Designing a minibinder against TsaE

The binder covers a patch of TsaE where a beta strand lies open to pairing, flanked by loops and by a helical stretch that mixes charged and hydrophobic side chains. TsaE is a tRNA threonylcarbamoyladenosine biosynthesis protein, here from Bacillota, and the sequence shown may be a single domain of it.

The target sequence: METVLLENMREQDTEALGRNLAAALFDGAFLALYGGLGAGKTAFARALAEGLGISGVVSPTFTILREYEGRLPFAHFDAYRLNSARELYDIGFEDSLARGGVIVMEWCENVTEALPAGRLDIRITGDGDAPRAIALTARGARHKALLEAIR

The starting binder, 92 residues long: QSRRLYERGALQEMIVNGRRLYLDIRPFKRPSEEEKEKHKEELKELFADYTVEDLERVIEILREAIEEASPEQREALETLLELVEEILEEMQ

The two are predicted to dock like this:
């Protein structure tokens, strides 16, 4: 398990991080995003998807899952309104894992028991107009390689 | 593939062009006029890359869901349908 801490991240830096990670994404990558409302999670997910050739990623409060097709299949989950891992499974999360491609999940705090052991945790801290701190923690060999690729 | 969607009563699955979209419909149950306008703007953003044909498919799905809905679900789905119909009308 390895953690990289990035400090003084403005929105353009967060977007660049998303694009850089996208270049190293692989079939089976899982990115778990943590951070408060307005921290920049959706902006990161959008930049990541743009690196896969996908535009139009948004996360209205009523959207739970949207699938896209790019260089890899891409699934964007937002667990904000979910109360448990059970509810995540009820919308076919296991099918999404089995499908392959890339999964990016926002608000993972609500569904921590369901997260795959092999993953990249991305914690964005900060609010308002202040720069963000972003901590990336890789779990498992494939995601460690993903993290090393952006160094 | 809509596993347990109707058992939950709060989720609506839509499959358009082979891609899944899951929505929580509870915000559409009796919203204020201010909330309806906010939801409409959010739906416009969500559907920004949808064609007229794609939105017609969404409307068809919602109409089918309304036919099978409980009274509680129907209120939310009818509001959602109204907003999508308004968005489609504005595209034409």
């Amino acid at each position: 398990m390895e953690t990289v801490l990035l400090e003084n991240m403005r929105e353009q830096d967060t977007e660049a991080l998303g694009r850089n990670l996208a270049a190293a994404l692989f079939d089976g990558a899982f990115l778990a995003l943590y951070g408060g409302l307005g921290a920049g999670k959706t902006a990161f997910a959008r930049a990541l998807a743009e690196g896969l050739g996908i535009s139009g990623v948004v996360s209205p409060t009523f959207t739970i899952l949207r699938e896209y097709e790019g260089r890899l299949p891409f699934a964007h989950f937002d667990a904000y309104r979910l109360n448990s891992a059970r509810e995540l499974y009820d919308i076919g999360f296991e099918d999404s894992l089995a499908r392959g491609g890339v999964i990016v999940m926002e608000w993972c705090e609500n569904v921590t028991e369901a997260l795959p052991a092999g993953r990249l945790d991305i914690r964005i801290t900060g609010d308002g107009d202040a720069p963000r701190a972003i901590a990336l923690t890789a779990r498992g060999a494939r995601h460690k390689a993903l993290l090393e690729a952006i160094r | 593939q809509s596993r347990r969607l109707y058992e939950r009563g709060a989720l609506q699955e839509m499959i358009v062009n082979g891609r899944r979209l899951y929505l929580d419909i509870r915000p559409f149950k009796r919203p204020s006029e201010e909330e309806k306008e906010k939801h409409k703007e959010e739906l416009k953003e969500l559907f920004a890359d949808y064609t007229v044909e794609d939105l017609e498919r969404v409307i068809e799905i919602l109409r089918e869901a309304i036919e099978e809905a409980s009274p509680e679900q129907r209120e939310a789905l009818e509001t959602l349908l109204e907003l999508v119909e308004e968005i489609l009308e504005e595209m034409q």

Every structure and every change in binding described here is a computer prediction, not a laboratory observation. Each round makes replacements in the best binder so far, called the parent, and is compared with it.

What happens when the binder's Glu42 goes to Tyr?

The variant ranks far worse, and the parent stays. Glu42, in the first helix, rests against the target's Pro60 and Phe62, whereas with Tyr no reliable binding pose emerges. The aromatic ring may be too bulky to fit beside that target loop.

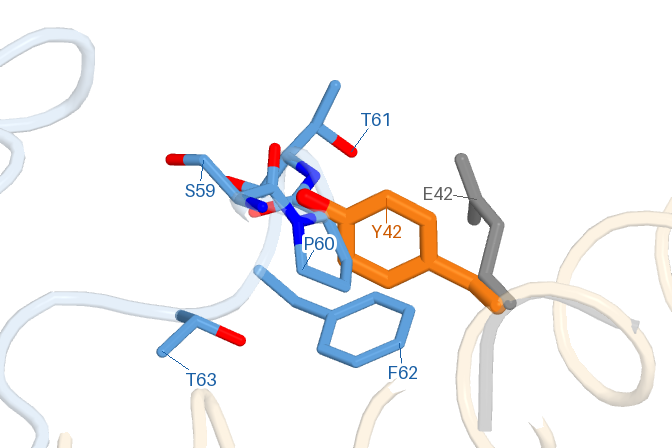
Glu42 to Tyr overlaid on the parent's pose near target Pro60 and Phe62, with the old side chain gray, the new one orange and target residues blue. Here and below, any dashes link polar atoms that lie close in one sampled model; a bond that most other predictions lack is treated as absent in the text.

How does the binder respond to Arg4 to Ser with Arg8 to Lys?

Predicted affinity is about the same, so neither is kept. In the binder's opening loop, Arg4 leans on the target's Asp90, and Arg8 forms salt bridges with Glu87 and Asp90. Ser4 only grazes these acids and Lys8 finds no lasting partner, which suggests that the bridges, perhaps exposed to water, add little.

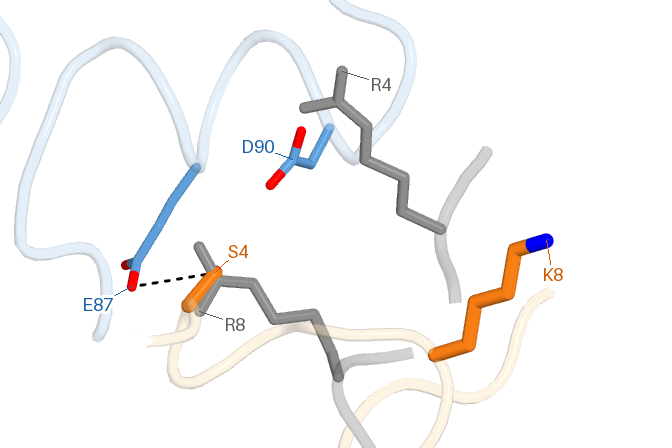
Arg4 to Ser and Arg8 to Lys near target Glu87 and Asp90.

What comes of Tyr6 to Phe together with Tyr22 to Ile?

The pair is predicted to boost binding greatly and becomes the parent. Tyr6 has no consistent contact, but Phe6 settles against the target's Leu82, Glu87 and Ile91. In the binder's second strand, Ile22 retains the backbone hydrogen bonds to target Ile64 and Leu65 and the packing on Leu65 and Ile91, and adds packing on Ile64. Binder Arg20 gains a hydrogen bond to the Ile91 backbone, while Arg8 loses its bridge to Asp90.

Both replacements remove a hydroxyl near a greasy surface, and the branched Ile suits a strand. Either could explain the gain, and this round cannot divide the credit.

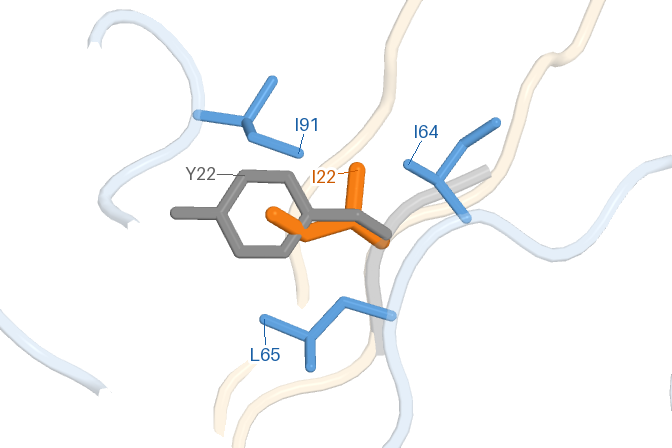
Tyr22 to Ile beside target Ile64, Leu65 and Ile91.

Where do Glu42 to Pro and Glu45 to Asp leave the design?

It ranks level with the parent and is not adopted. Pro42 sits against the target's Pro60 and Phe62 just as Glu did, while the shorter Asp45 nearly loses touch with target Val58. Position 42 apparently needs no negative charge, and room for the side chain may matter more.

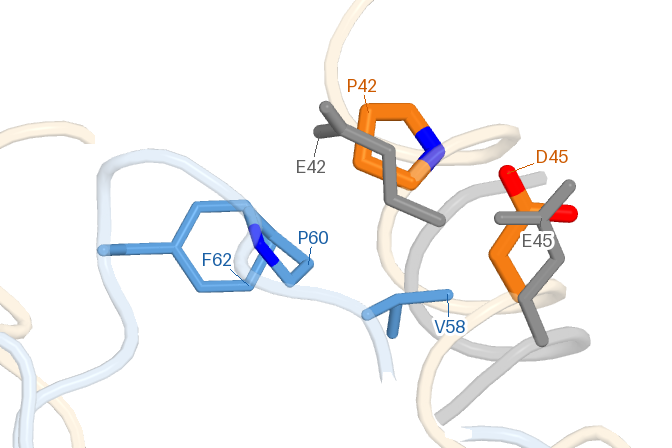
Glu42 to Pro and Glu45 to Asp near target Val58, Pro60 and Phe62.

What is the effect of Arg19 to Ile plus Leu43 to Ile?

Predicted affinity is far lower, and both are discarded. In the parent, strand residue Arg19 lies along the target's Glu67, Tyr68 and Glu69, and helix residue Leu43 touches target Phe62. The variant has no dependable pose. Ile lacks the reach and charge of Arg and fits a helix less well than Leu, so either replacement could be responsible.

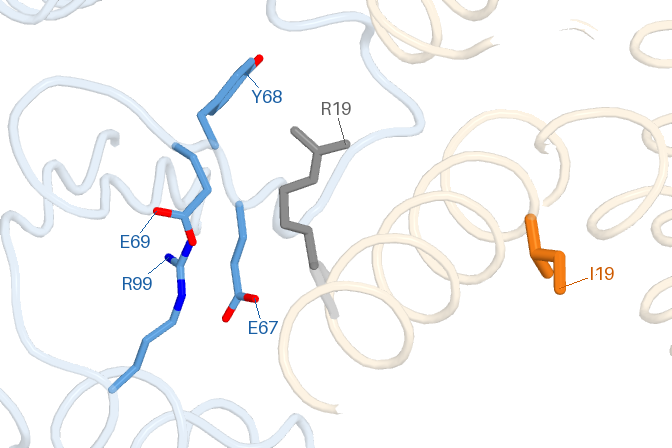
Arg19 to Ile overlaid on the parent's pose near target Glu67, Tyr68 and Glu69.

And what of Ser2 to Ala with Leu43 to Met?

The ranking hardly moves, and the parent stands. Position 2 has no regular contact with either side chain, and Met43 takes over the packing on the target's Phe62. A flexible hydrophobic residue of similar size seems an adequate substitute for Leu here.

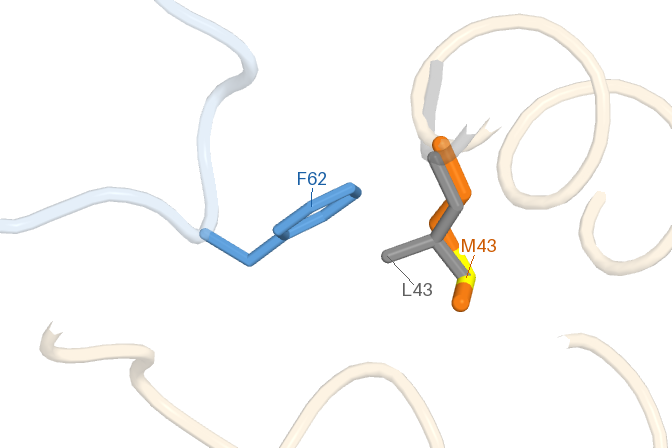
Leu43 to Met beside target Phe62.

How do Arg19 to Ala and Glu42 to Lys fare together?

They are predicted to diminish binding sharply and are dropped. No credible pose remains to replace the parent's, in which Arg19 covers the target's Glu67 through Glu69 and Glu42 meets Pro60 and Phe62. Ala removes a positive side chain from an acidic stretch, while Lys puts a longer, oppositely charged one at position 42. Their effects cannot be separated.

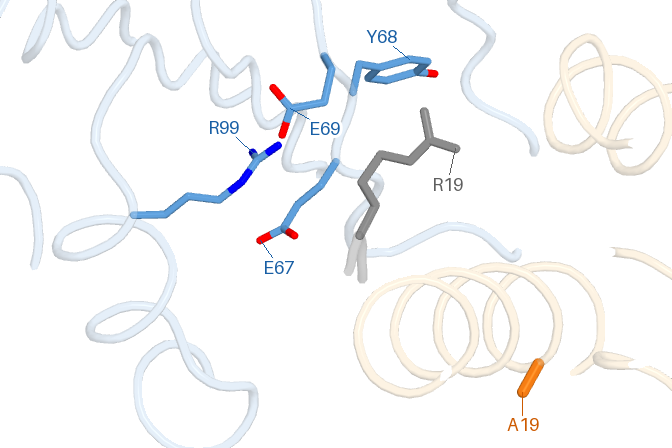
Arg19 to Ala overlaid on the parent's pose near target Glu67, Tyr68 and Glu69.

What follows from Arg20 to Ala and Leu21 to Ile?

This version ranks worse and is set aside. The binder's Arg20 packs against target Leu65, forms a salt bridge with Glu67, and hydrogen bonds to Ser96 and the backbone of Ile91 and Gly92. Ala20 loses all of these, though its backbone still pairs with Glu67. Ile21 touches target Arg66 as Leu did, so the missing Arg side chain is the likelier cause, although binder Phe6 also slips off Leu82 and Glu87.

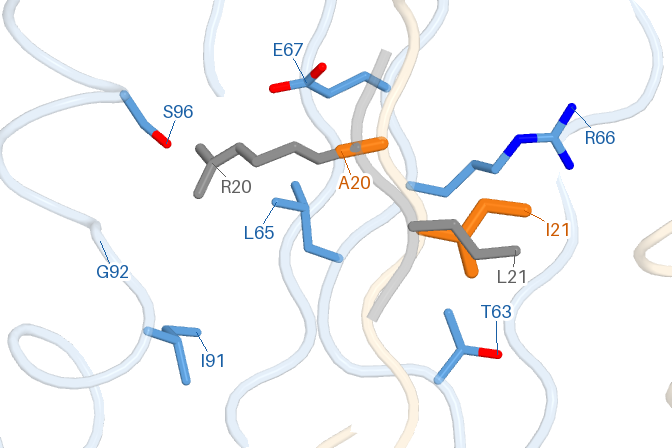
Arg20 to Ala and Leu21 to Ile near target Leu65, Arg66, Glu67, Ile91 and Ser96.

What does a round with Phe28 to Asp and Leu46 to Met bring?

It brings much lower predicted affinity, and the parent is retained. The binder's loop residue Phe28 packs against target Phe62, a contact that Asp does not make. Met46 keeps a backbone hydrogen bond to target Arg66 but moves its packing from Val58 to Arg66. Exchanging an aromatic partner for a charge plausibly hurts, though Met46 may share the blame.

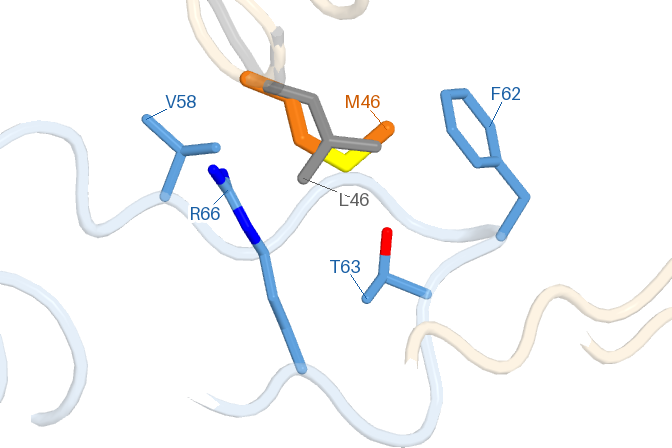
Leu46 to Met near target Val58, Phe62, Thr63 and Arg66.

How does Arg19 to Lys work out alongside Leu23 to Pro?

The design ranks far below the parent and goes no further. Leu23 normally lies against the target's Phe62 and Thr63, but this variant cannot be placed on the target with any certainty. Lys preserves the charge at position 19, whereas Pro lacks a backbone NH and tends to disrupt strands. That makes Pro23 a natural suspect without clearing Lys19.

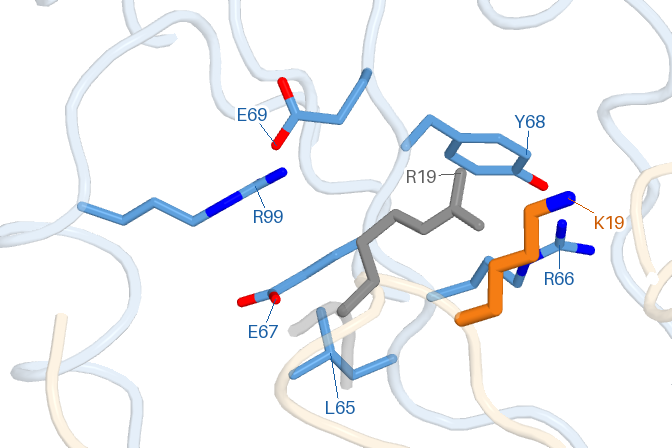
Arg19 to Lys overlaid on the parent's pose near target Glu67, Tyr68 and Glu69.

What if Ile22 goes to Glu and Leu23 to Ile?

Predicted affinity falls steeply, so the parent carries on. These strand neighbors together cover the target's Phe62 through Leu65, along with Ile91, and replacing them leaves no convincing pose. Glu22 would push a charge into a hydrophobic patch, and Ile23 changes the shape offered to Phe62. Both could contribute.

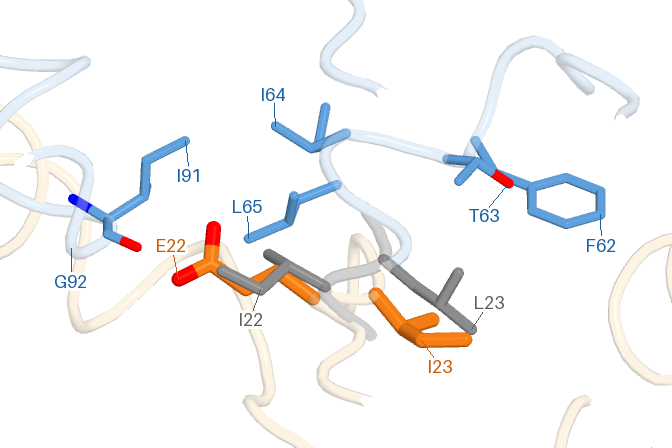
Ile22 to Glu and Leu23 to Ile overlaid on the parent's pose near target Phe62, Thr63, Ile64, Leu65 and Ile91.

What results from Arg19 to Gly with Ile22 to Tyr?

The combination ranks far worse and is rejected. Gly19 only brushes the target's Glu67, giving up the contacts with Tyr68 and Glu69. Tyr22 maintains the backbone pairing but no longer packs against target Ile64. The binder also shifts, and its Phe6 leaves Leu82 and Glu87. With Arg19 gone too, this is no clean test of Tyr against Ile.

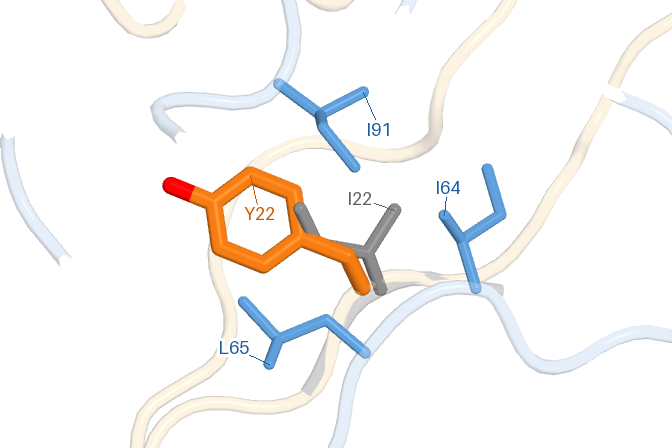
Ile22 to Tyr beside target Ile64, Leu65 and Ile91.

How does the design do with Phe28 to Val and His39 to Met?

Binding is predicted to diminish greatly, and neither replacement is carried forward. Both original rings, one from a loop and one from the first helix, rest against the target's Phe62. Val28 loses that contact and Met39 scarcely makes it. Phe62 seems to favor ring-shaped neighbors at these positions, although their separate contributions are unknown.

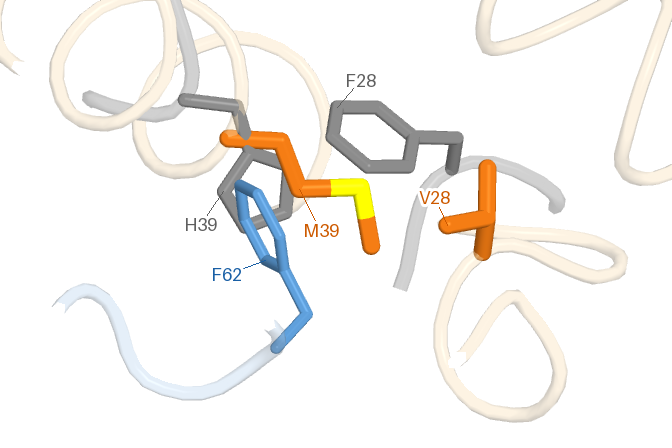
Phe28 to Val and His39 to Met around target Phe62.

What about Arg20 to Asn combined with Leu21 to Asp?

The variant ranks much worse, leaving the parent in place. No trustworthy pose is found, where the parent has Arg20 bridging to the target's Glu67 and Leu21 against Arg66. Asn is short and uncharged, and both Asn and Asp are poor strand formers, so the pairing itself may suffer.

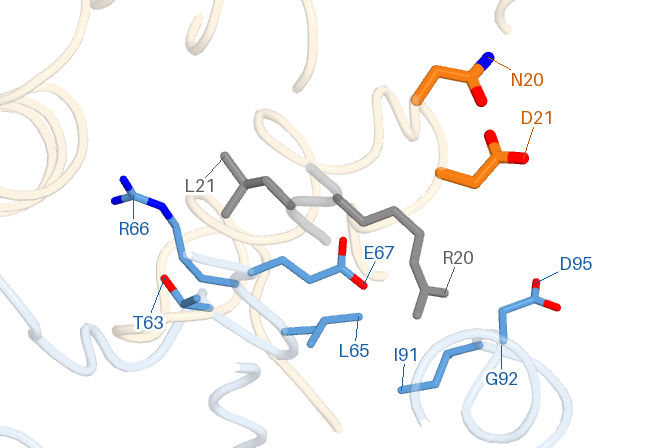
Arg20 to Asn and Leu21 to Asp overlaid on the parent's pose near target Leu65, Arg66 and Glu67.

What do Ser2 to Tyr and Tyr50 to Ile do?

They give far lower predicted affinity and are not kept. Unlike Ser2, Tyr2 reaches the target, just skimming Tyr89, Asp90 and Glu94, while Ile50 loses the faint contact of Tyr50 with target Arg66. Binder Phe6 comes away from Leu82 and Glu87, and binder Arg20 from Leu65. The small changes at the replaced positions do not explain so large a loss.

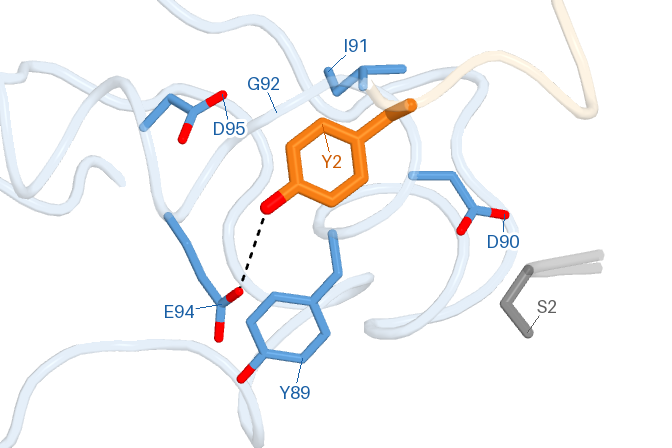
Ser2 to Tyr near target Tyr89, Asp90 and Glu94.

How does the binder take Lys29 to Phe and Leu55 to Met?

It ranks better, and this variant becomes the parent. Neither position 29, in a loop, nor position 55, in the second helix, holds a contact with the target before or after. Binder Arg20 even loses its hydrogen bond to the target's Gly92. The contacts offer no explanation, though an effect on the binder's own fold is possible.

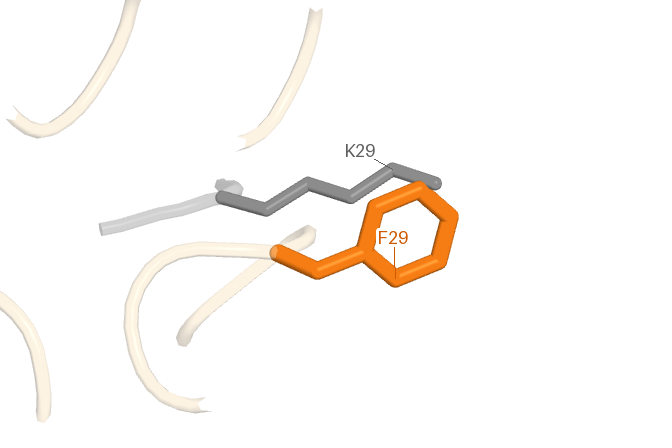
Lys29 to Phe, with no target residue close enough to draw.

What does Arg4 to Ser do on its own?

It is predicted to boost binding and passes into the parent. Arg4 has a salt bridge to the target's Asp90, whereas Ser4 hydrogen bonds to Asp90 and nestles against Glu87. Along the binder's loop, the Leu5 backbone now bonds to Glu87, Phe6 meets Asp90, and Glu7 bridges to target Arg86. The smaller residue may let the loop lie closer. Its earlier neutral result came with Arg8 to Lys and a different parent, so context appears to matter.

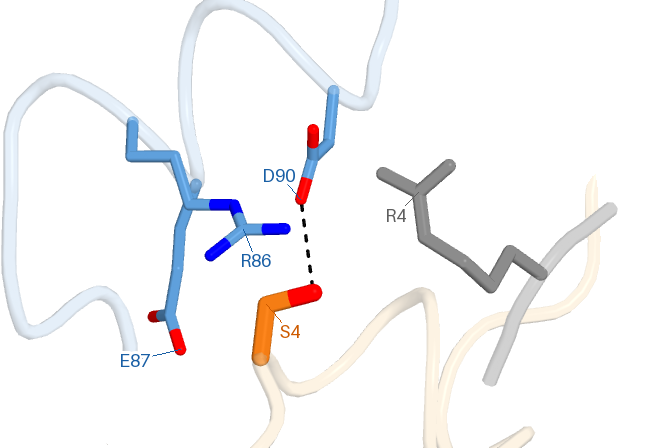
Arg4 to Ser near target Arg86, Glu87 and Asp90.

What happens when Leu23 goes to Asn?

Predicted affinity is much lower, and the parent is unchanged. Leu23 packs against the target's Phe62 and Thr63, but Asn leaves the binder without a well-defined pose. This single replacement shows how sensitive the position is, probably because a polar amide supplies neither the hydrophobic surface nor the strand preference of Leu.

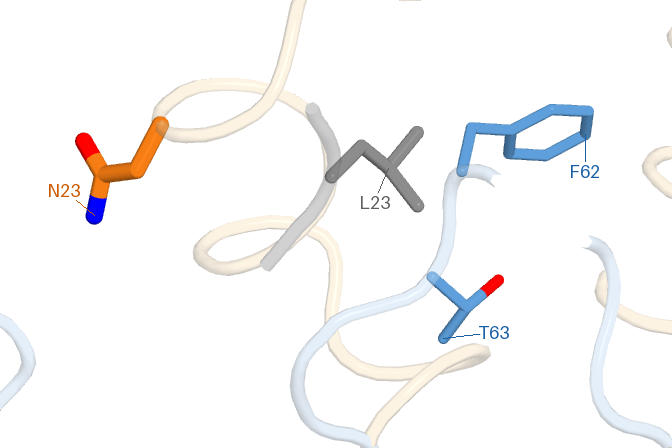
Leu23 to Asn overlaid on the parent's pose near target Phe62 and Thr63.

The best design overall carries Arg4 to Ser, Tyr6 to Phe, Tyr22 to Ile, Lys29 to Phe and Leu55 to Met. It ranks far better than the starting binder, and its interface is predicted with confidence.

Its sequence: QSRSLFERGALQEMIVNGRRLILDIRPFFRPSEEEKEKHKEELKELFADYTVEDMERVIEILREAIEEASPEQREALETLLELVEEILEEMQ

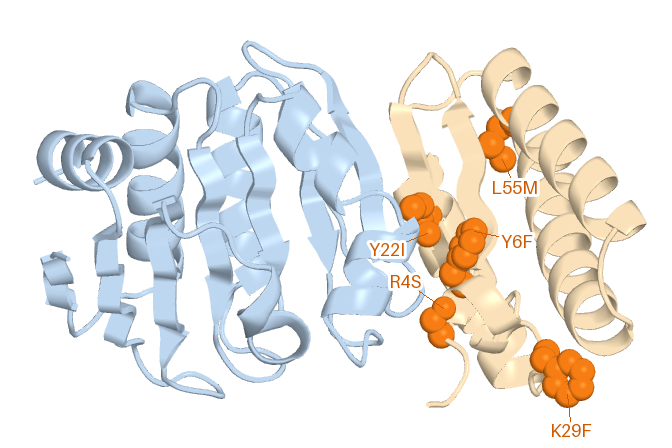
The final complex, with the target pale blue, the binder pale orange and side chains that differ from the start as orange spheres.

So what does this target want from a binder?

The predictions favor a strand, binder residues 19 to 24, paired by its backbone with the target's Phe62, Ile64, Leu65 and Glu67. They favor Arg at 19 and 20 by the acidic end of the target strand, though neither is replaced alone, and hydrophobic residues at 21 to 23, notably Ile22 against Ile64, Leu65 and Ile91, and Leu23 against Phe62. Salt bridges from binder Asp24 and Asp49 to target Arg81 and Arg66 persist but go untested.

Around the target's Phe62, the favored binder residues are Phe28, His39, Leu or Met at 43, and Glu or Pro at 42. Near the target's Arg86, Glu87 and Asp90, the preferred loop has a small polar Ser4, along with Phe6, whose benefit is seen only together with Ile22. The predictions argue against Tyr at 42 and Asn at 23 and, less directly, against proline or acids at 21 to 23, shortening the strand's arginines, or stripping the rings from around Phe62.